User: A binding site on a DUF427 domain-containing protein mixes aromatic rings with polar groups and charges of both signs. How can a nanobody cover the rings while still satisfying their polar neighbours?

The target is: MKAIWNDVVIAESNDTVEVEGNHYFPFDSIKQEYFKKTDLTTFCGWKGMANYYSVNVNGKINKDCAWYYAKPNDAASKIKGMVAFWNGIKIK

The starting nanobody is: QVQLVETGGGLVQPGGSLRLSCTASGFTSDNYLDNWVRQAPGKGLEWLSGINSDGTRTYYVDSVKGRFTISRDNAKNTLYLQMNSLQPDDTAVYFCAREVYPEGNTALGEHYWGQGTQVTVSS

Modelled complex:
């Protein structure tokens, strides 16, 4: 499975986990040079507090387009630190 | 106008049971997660349990597994929390909350809250 921004593969793994229709990529499968942590946080009741990345590929920035749970609630422990994408990131 | 209304709170003795209800009205999306959350005196919000809109997936914090059961009756637009084996540290205001997901990001839910119902466990 691949995550693509600006025609570049920014994450690729066969070990993704699907939760609620979102595909979570292992942290070691992301190309970290494209990712920058942001200050956005959001809350999901059963998963906990999400933190966000922006992705910059060749100067094309997608702000807050990726999230992860650093300290998920126990019910979501299997996706701890894994990265999911939205806001125009293509998943193939 | 969207609304969530909790009922069923009250005073129970330790070891007792209560069933909380939450009736939803005015919502038009079927892409949501319903939750029970509590707030003990002087403490922050504690998420307890969640259920998806068709009732096929349920989630619990470990501290209530085996004692609390979340369920729903979609014909009545009602969410339930069956609470058994209640102890004094279960004393809190209990809220139902709905997270509505208008986009493909299940971390970016729009949150709606009920007014809360008091549960007091004391002899």
């Amino acid at each position: 499975m691949k995550a693509i921004w600006n025609d570049v593969v920014i994450a690729e793994s066969n070990d993704t986990v699907e939760v609620e229709g979102n595909h979570y990529f292992p942290f070691d499968s992301i190309k970290q040079e494209y990712f920058k942590k942001t200050d956005l946080t959001t809350f999901c009741g059963w998963k906990g507090m999400a933190n966000y990345y922006s992705v910059n590929v060749n100067g094309k920035i997608n702000k807050d387009c990726a999230w992860y749970y650093a300290k998920p609630n126990d019910a979501a422990s299997k996706i701890k630190g894994m990265v999911a994408f939205w806001n125009g990131i293509k998943i193939k | 106008q969207v609304q969530l209304v909790e009922t069923g709170g009250g005073l129970v003795q330790p070891g007792g049971s209560l069933r909380l209800s939450c009736t939803a009205s005015g919502f038009t999306s079927d892409n949501y997660l319903d939750n029970w959350v509590r707030q003990a005196p002087g403490k922050g919000l504690e998420w307890l349990s969640g259920i998806n809109s068709d009732g096929t997936r349920t989630y619990y914090v470990d501290s209530v597994k085996g004692r609390f059961t979340i369920s729903r009756d979609n014909a009545k637009n009602t969410l339930y929390l069956q609470m058994n084996s209640l102890q004094p540290d279960d004393t809190a205001v209990y809220f139902c909350a709905r997270e509505v997901y208008p986009e493909g990001n299940t971390a970016l839910g729009e949150h709606y809250w009920g007014q809360g119902t008091q549960v007091t466990v004391s002899s």

Advisor: That depends on both shape and chemistry. All structures and outcomes here are computed, not measured. Numbering runs sequentially along each chain, without an antibody scheme.

User: The starting nanobody has no reliable placement, so its contacts are unknown. Do Thr56→Ser in CDR2 and Asn105→His in CDR3 raise affinity?

Advisor: No, predicted affinity is about the same, and neither is kept. Ser56 makes no consistent contact. His105 hydrogen-bonds to target Tyr52 and rests against it, Trp67 and Trp86, without evident benefit.

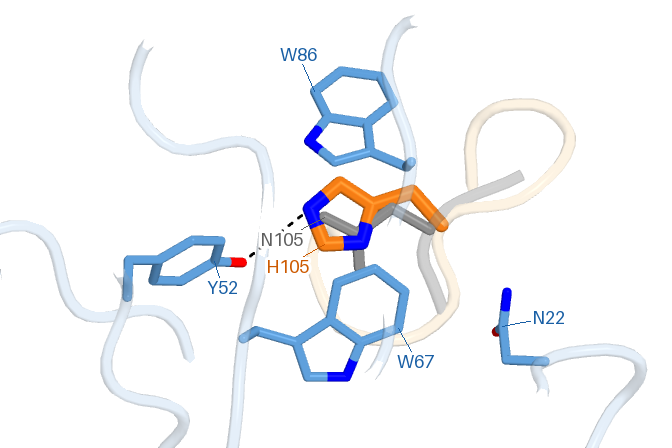
Asn105→His is shown with the old side chain gray, the new one orange, and target Asn22, Tyr52, Trp67 and Trp86 blue. Each close-up shows one of several predicted models, with close polar atoms joined by dashes; the text counts only contacts that most of the models share.

User: How would binding shift if CDR3 took on Glu99→Asn and Ala107→Ile?

Advisor: It would likely weaken, so the starting design stays. Neither design docks convincingly, leaving the cause unclear.

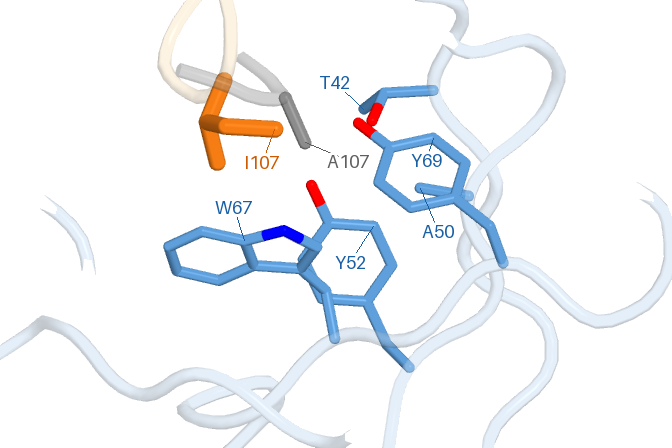
Ala107→Ile is shown with target Thr42, Tyr52 and Trp67.

User: What's the verdict on Asn35→Ser in CDR1 with Tyr101→Arg in CDR3?

Advisor: Favourable: predicted binding improves greatly, making this the best design so far. The nanobody now has a credible placement, with Arg101 forming a salt bridge to target Glu20, though near the positive Lys47. Ser35 has no lasting contact, so the charge pairing is a plausible cause, but this variant doesn't isolate it.

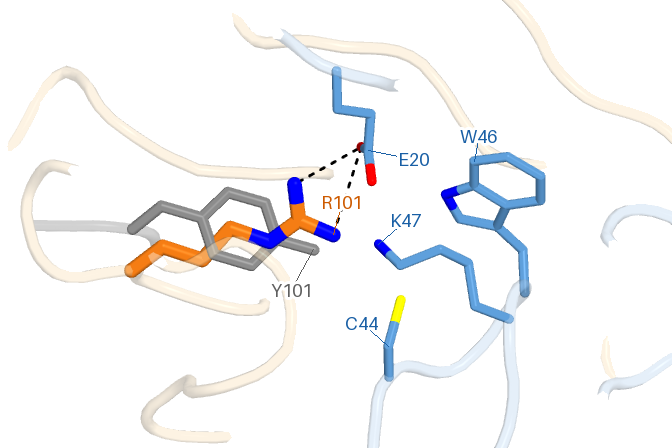
Tyr101→Arg is shown with target Glu20, Cys44, Trp46 and Lys47.

User: In that design, Glu103 grazes target Trp86, while Ala107 lies against target Trp67 and makes a backbone hydrogen bond to Thr42. Is binding gained or reduced with Glu103→Lys and Ala107→Gly?

Advisor: Sharply reduced, in the prediction, and the placement becomes uncertain. The charge reversal, the lost methyl group or both could be responsible.

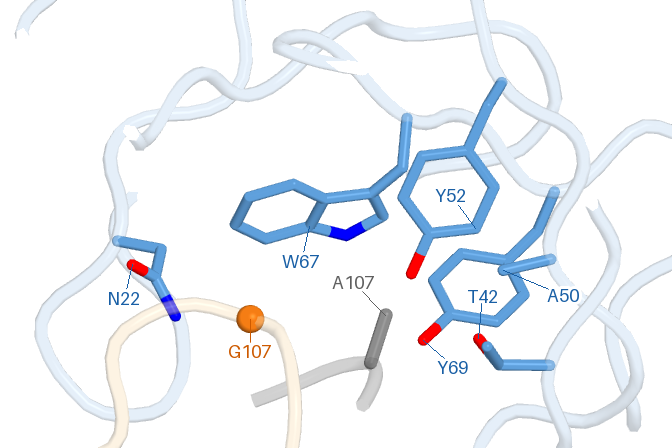
Ala107→Gly is shown with target Asn22, Thr42 and Trp67.

User: Glu99 touches target Cys44 and hydrogen-bonds to Gly45's backbone. Thr106, also in CDR3, touches target Glu20 and hydrogen-bonds to Asn22 and Lys47. Do Glu99→Val and Thr106→Trp increase affinity?

Advisor: No, predicted affinity falls steeply, with no dependable docking. Both changes put largely nonpolar groups where hydrogen bonds form, which probably suits these spots poorly.

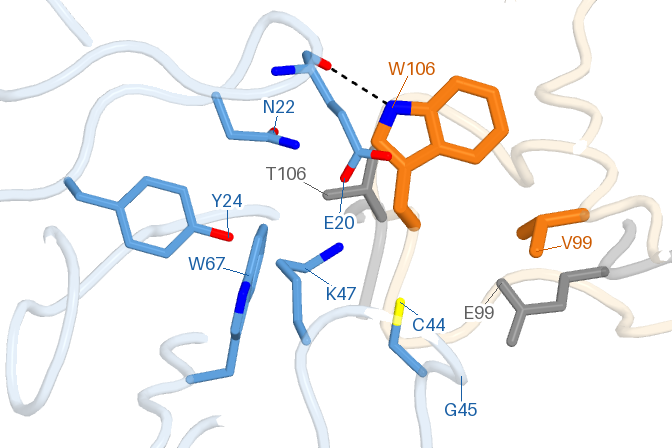
Glu99→Val and Thr106→Trp are shown with target Asn22, Cys44, Gly45 and Lys47.

User: How would binding shift with Ala107→Gly alone, beside target Thr42 and Trp67?

Advisor: It would likely weaken greatly, and no clear placement remains. Glycine can still make backbone hydrogen bonds, so alanine probably contributes through its methyl's contact with the ring or by stiffening the loop.

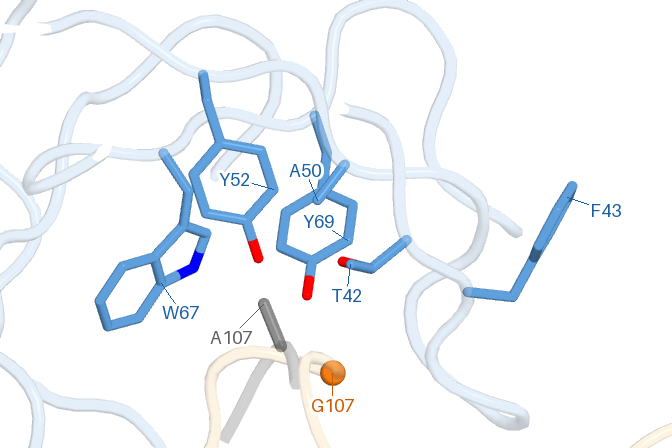
Ala107→Gly is shown with target Thr42, Ala50 and Trp67.

User: What's the verdict on Thr106→Asn, at the position bonded to target Asn22 and Lys47?

Advisor: Unfavourable, with much weaker predicted binding and no settled arrangement. Polarity alone seems insufficient: the longer amide probably cannot reproduce the geometry of threonine's hydroxyl.

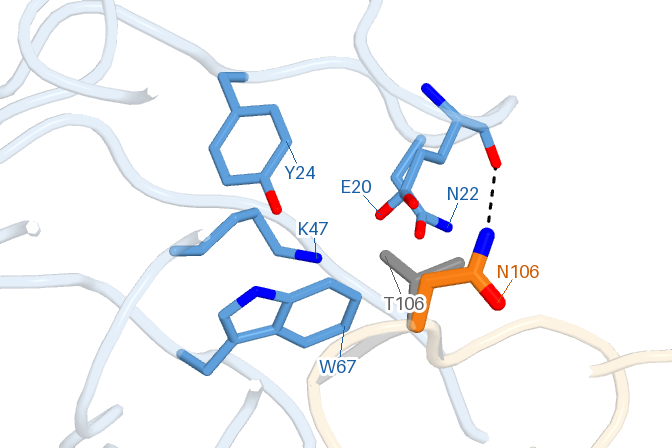
Thr106→Asn is shown with target Glu20, Asn22 and Lys47.

User: Leu33 in CDR1 leans on target Trp46. His111 in CDR3 meets target Phe43 and hydrogen-bonds to its backbone. Is binding gained or reduced with Leu33→Ala and His111→Ala?

Advisor: Heavily reduced, as modelled, and the docking turns unreliable. Shortening both side chains probably uncovers two aromatic rings, though their shares of the loss can't be separated.

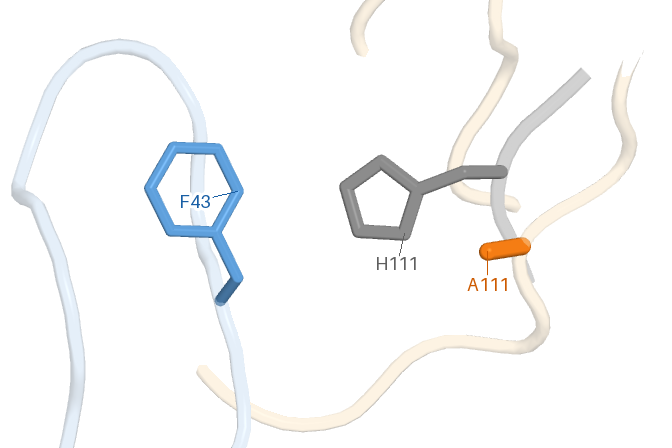
His111→Ala is shown with target Phe43.

User: Tyr59 in CDR2 also contacts target Trp46, and Ala107 sits against target Trp67. Is Tyr59→Val with Ala107→Asp a gain in affinity?

Advisor: No, expected affinity is far lower, with no trustworthy placement. Valine may not reach the tryptophan, and aspartate may be costly to strip of water among aromatic rings.

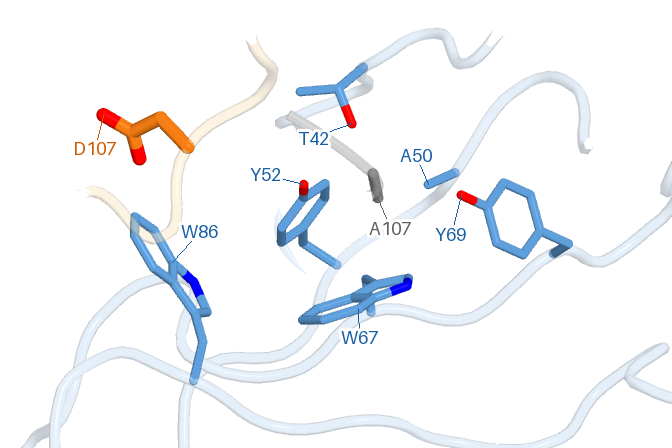
Ala107→Asp, laid onto the earlier design's pose, is shown with target Thr42, Tyr52 and Trp67.

User: Pro102 in CDR3 rests on target Trp86. How would binding respond to Pro102→Trp?

Advisor: It would likely weaken. Trp102 meets the same partner, while binder Asp62 now approaches the like-charged target Asp74. The larger ring may fit awkwardly in this version of the loop, but the contacts don't settle it.

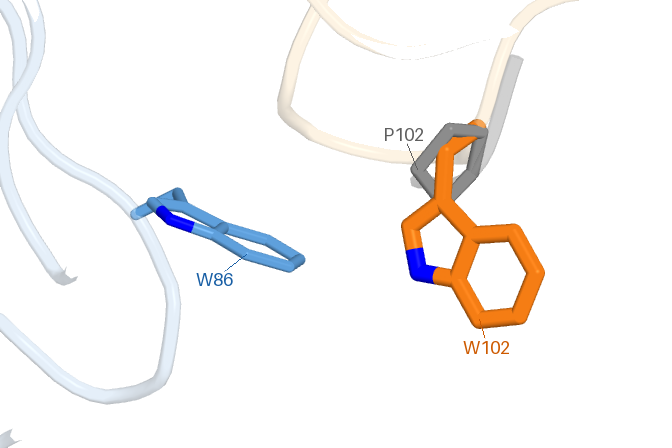
Pro102→Trp is shown with target Trp86.

User: What's the verdict on Tyr59→Phe, beside target Trp46, with Glu99→Arg, beside target Cys44 and Gly45?

Advisor: Unfavourable: modelled binding is far weaker, and the contacts become uncertain. Phenylalanine keeps the ring, whereas arginine reverses a charge and adds length. That seems more disruptive, but the missing hydroxyl could matter too.

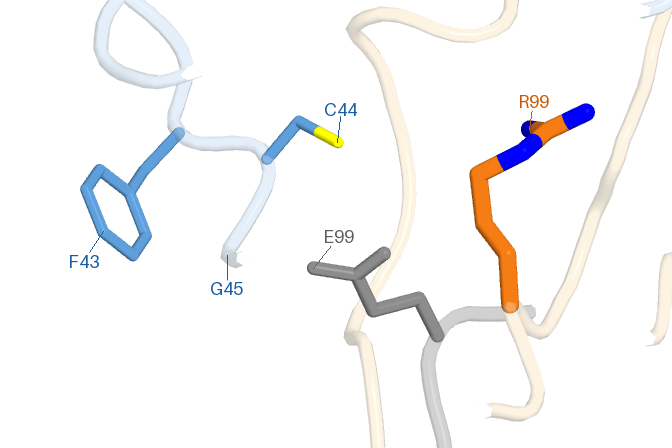
Glu99→Arg is shown with target Phe43, Cys44 and Gly45.

User: Is binding gained or reduced with Tyr59→Asn and Thr106→Trp, which alter the contact with target Trp46 and the bonds to Asn22 and Lys47?

Advisor: Greatly reduced, by prediction, without a convincing placement. Lost aromatic contact at 59 and crowding at 106 are both plausible causes.

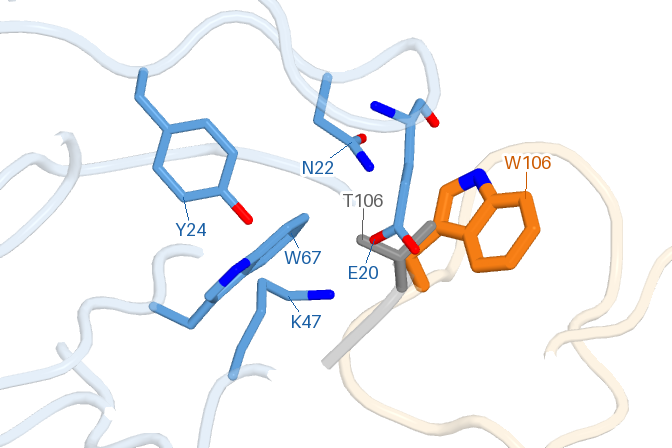
Thr106→Trp is shown with target Glu20, Asn22 and Lys47.

User: Pro102 touches target Trp86, and Leu108 in the same loop touches target Thr42 and Trp86. Do Pro102→Trp and Leu108→Gly together raise affinity?

Advisor: Yes, predicted affinity improves, and both join the best design so far. Trp102 covers target Thr42 and Trp86, while Gly108 only brushes target Thr42 and Tyr52. Binder Thr106 loses its side-chain bond to target Lys47. Since Pro102→Trp alone fares worse, removing leucine probably gives the ring room or lets the loop adjust.

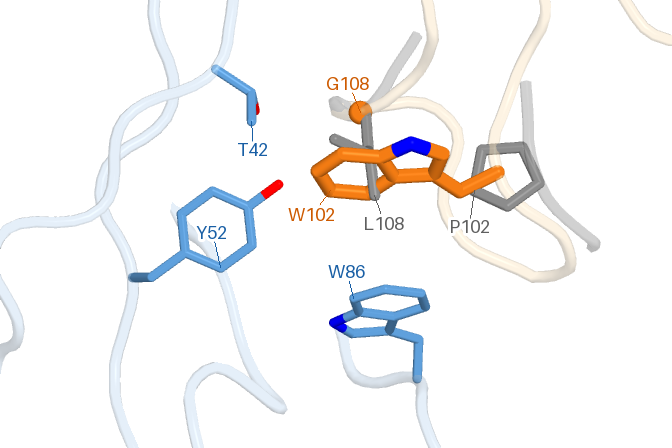
Pro102→Trp and Leu108→Gly are shown with target Thr42, Tyr52 and Trp86.

User: Ser35 has no regular partner on the target. How would binding shift with the reversal Ser35→Asn?

Advisor: It would probably strengthen, and this becomes the best design so far. Asn35 only skims target Gly45, which hardly explains the gain. The result also points to Arg101 as the useful half of the earlier pair.

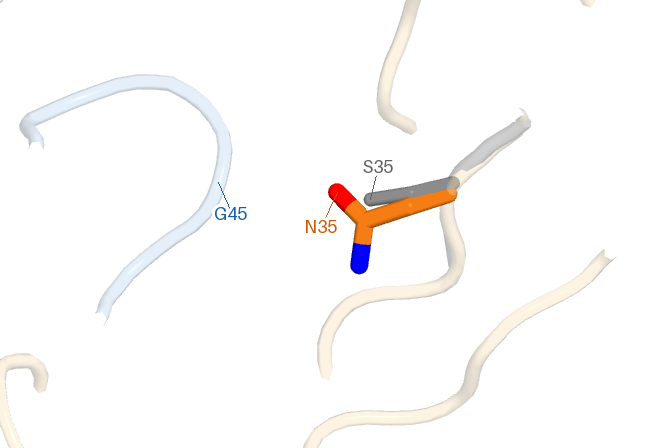
Ser35→Asn is shown with target Gly45.

User: Arg101 pairs with target Glu20, and Thr106 nestles against target Glu20 and Asn22. What's the verdict on Arg101→Tyr with Thr106→Ser?

Advisor: Unfavourable, with weaker predicted binding. Tyr101 touches and hydrogen-bonds to Glu20 but cannot form a salt bridge. Ser106 keeps the hydrogen bonds yet loses the close packing against Asn22. Either loss could account for the decline.

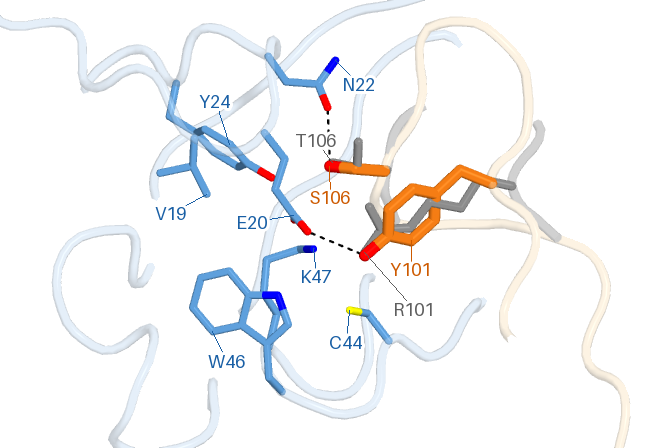
Arg101→Tyr and Thr106→Ser are shown with target Glu20, Asn22 and Lys47.

User: Trp102 now spans target Leu40, Thr42 and Trp86, while Gly108 lightly contacts target Thr42 and Tyr52. Is binding gained or reduced with Trp102→Ser and Gly108→Ala?

Advisor: Reduced, in the model. Ala108 settles against Thr42, but Ser102 makes no persistent contact. One added methyl probably cannot replace a broad ring.

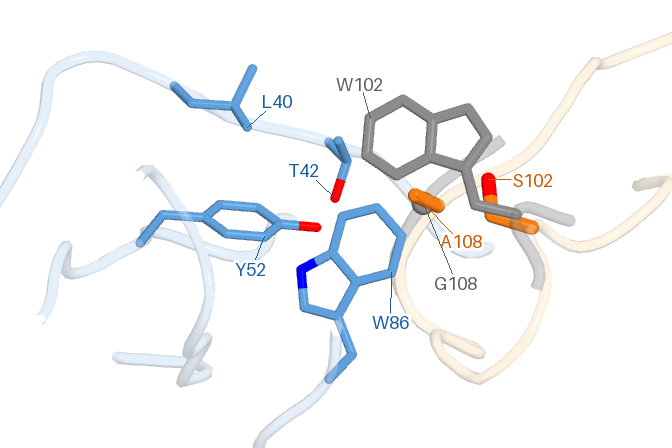
Trp102→Ser and Gly108→Ala are shown with target Leu40, Thr42, Tyr52 and Trp86.

User: Leu33 lies against target Trp46. Is Leu33→Arg a gain-of-affinity change?

Advisor: No, predicted affinity drops sharply. Arg33 forms a salt bridge with target Glu20 and touches Cys44, but leaves Trp46. It also sits near the positive target Lys47, which binder Arg101 no longer does. The new bridge apparently cannot repay the lost hydrophobic contact.

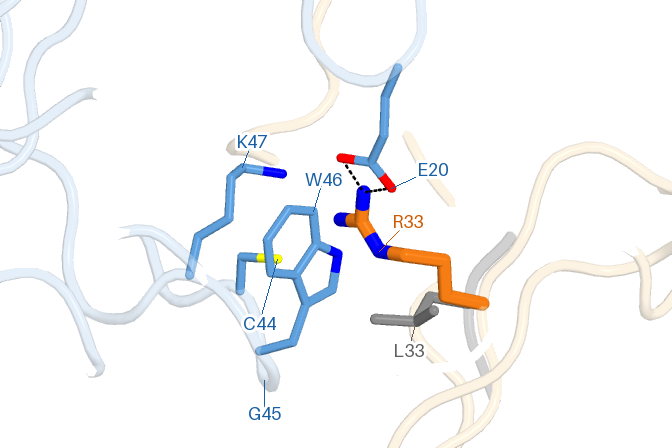
Leu33→Arg is shown with target Glu20, Cys44, Trp46 and Lys47.

User: Which design is best overall?

Advisor: The one carrying Tyr101→Arg, Pro102→Trp and Leu108→Gly, with the original Asn35 restored. Its interface is confidently modelled, and its predicted binding is far better than the starting design's.

Its sequence is: QVQLVETGGGLVQPGGSLRLSCTASGFTSDNYLDNWVRQAPGKGLEWLSGINSDGTRTYYVDSVKGRFTISRDNAKNTLYLQMNSLQPDDTAVYFCAREVRWEGNTAGGEHYWGQGTQVTVSS

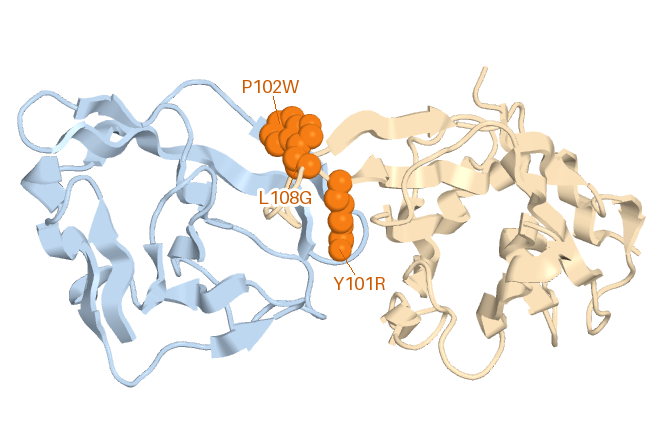
The final complex is shown with the target pale blue, the binder pale orange, and side chains that differ from the start as orange spheres.

User: What does this target want from a binder?

Advisor: The predictions favour hydrophobic cover for its tryptophans. Binder Leu33, Tyr59 and framework Trp47 gather around target Trp46, and the small Ala107 fits against target Trp67. Binder Trp102 covers target Trp86, with a gain seen only alongside glycine at 108.

They also favour precisely placed polar groups. Arg101 offers a positive charge to target Glu20, Thr106 a compact hydroxyl to target Asn22, and Asn105 a hydrogen bond to target Tyr52. Binder Glu99 and His111 bond to the target's backbone, and asparagine is preferred over serine at 35.

They argue against arginine at 33, asparagine at 106, glycine at 107, and Trp102 alongside Leu108. Replacing Tyr59, Glu99 or His111, or adding bulk at 106 or bulk or charge at 107, also looks risky, though that evidence comes only from paired changes.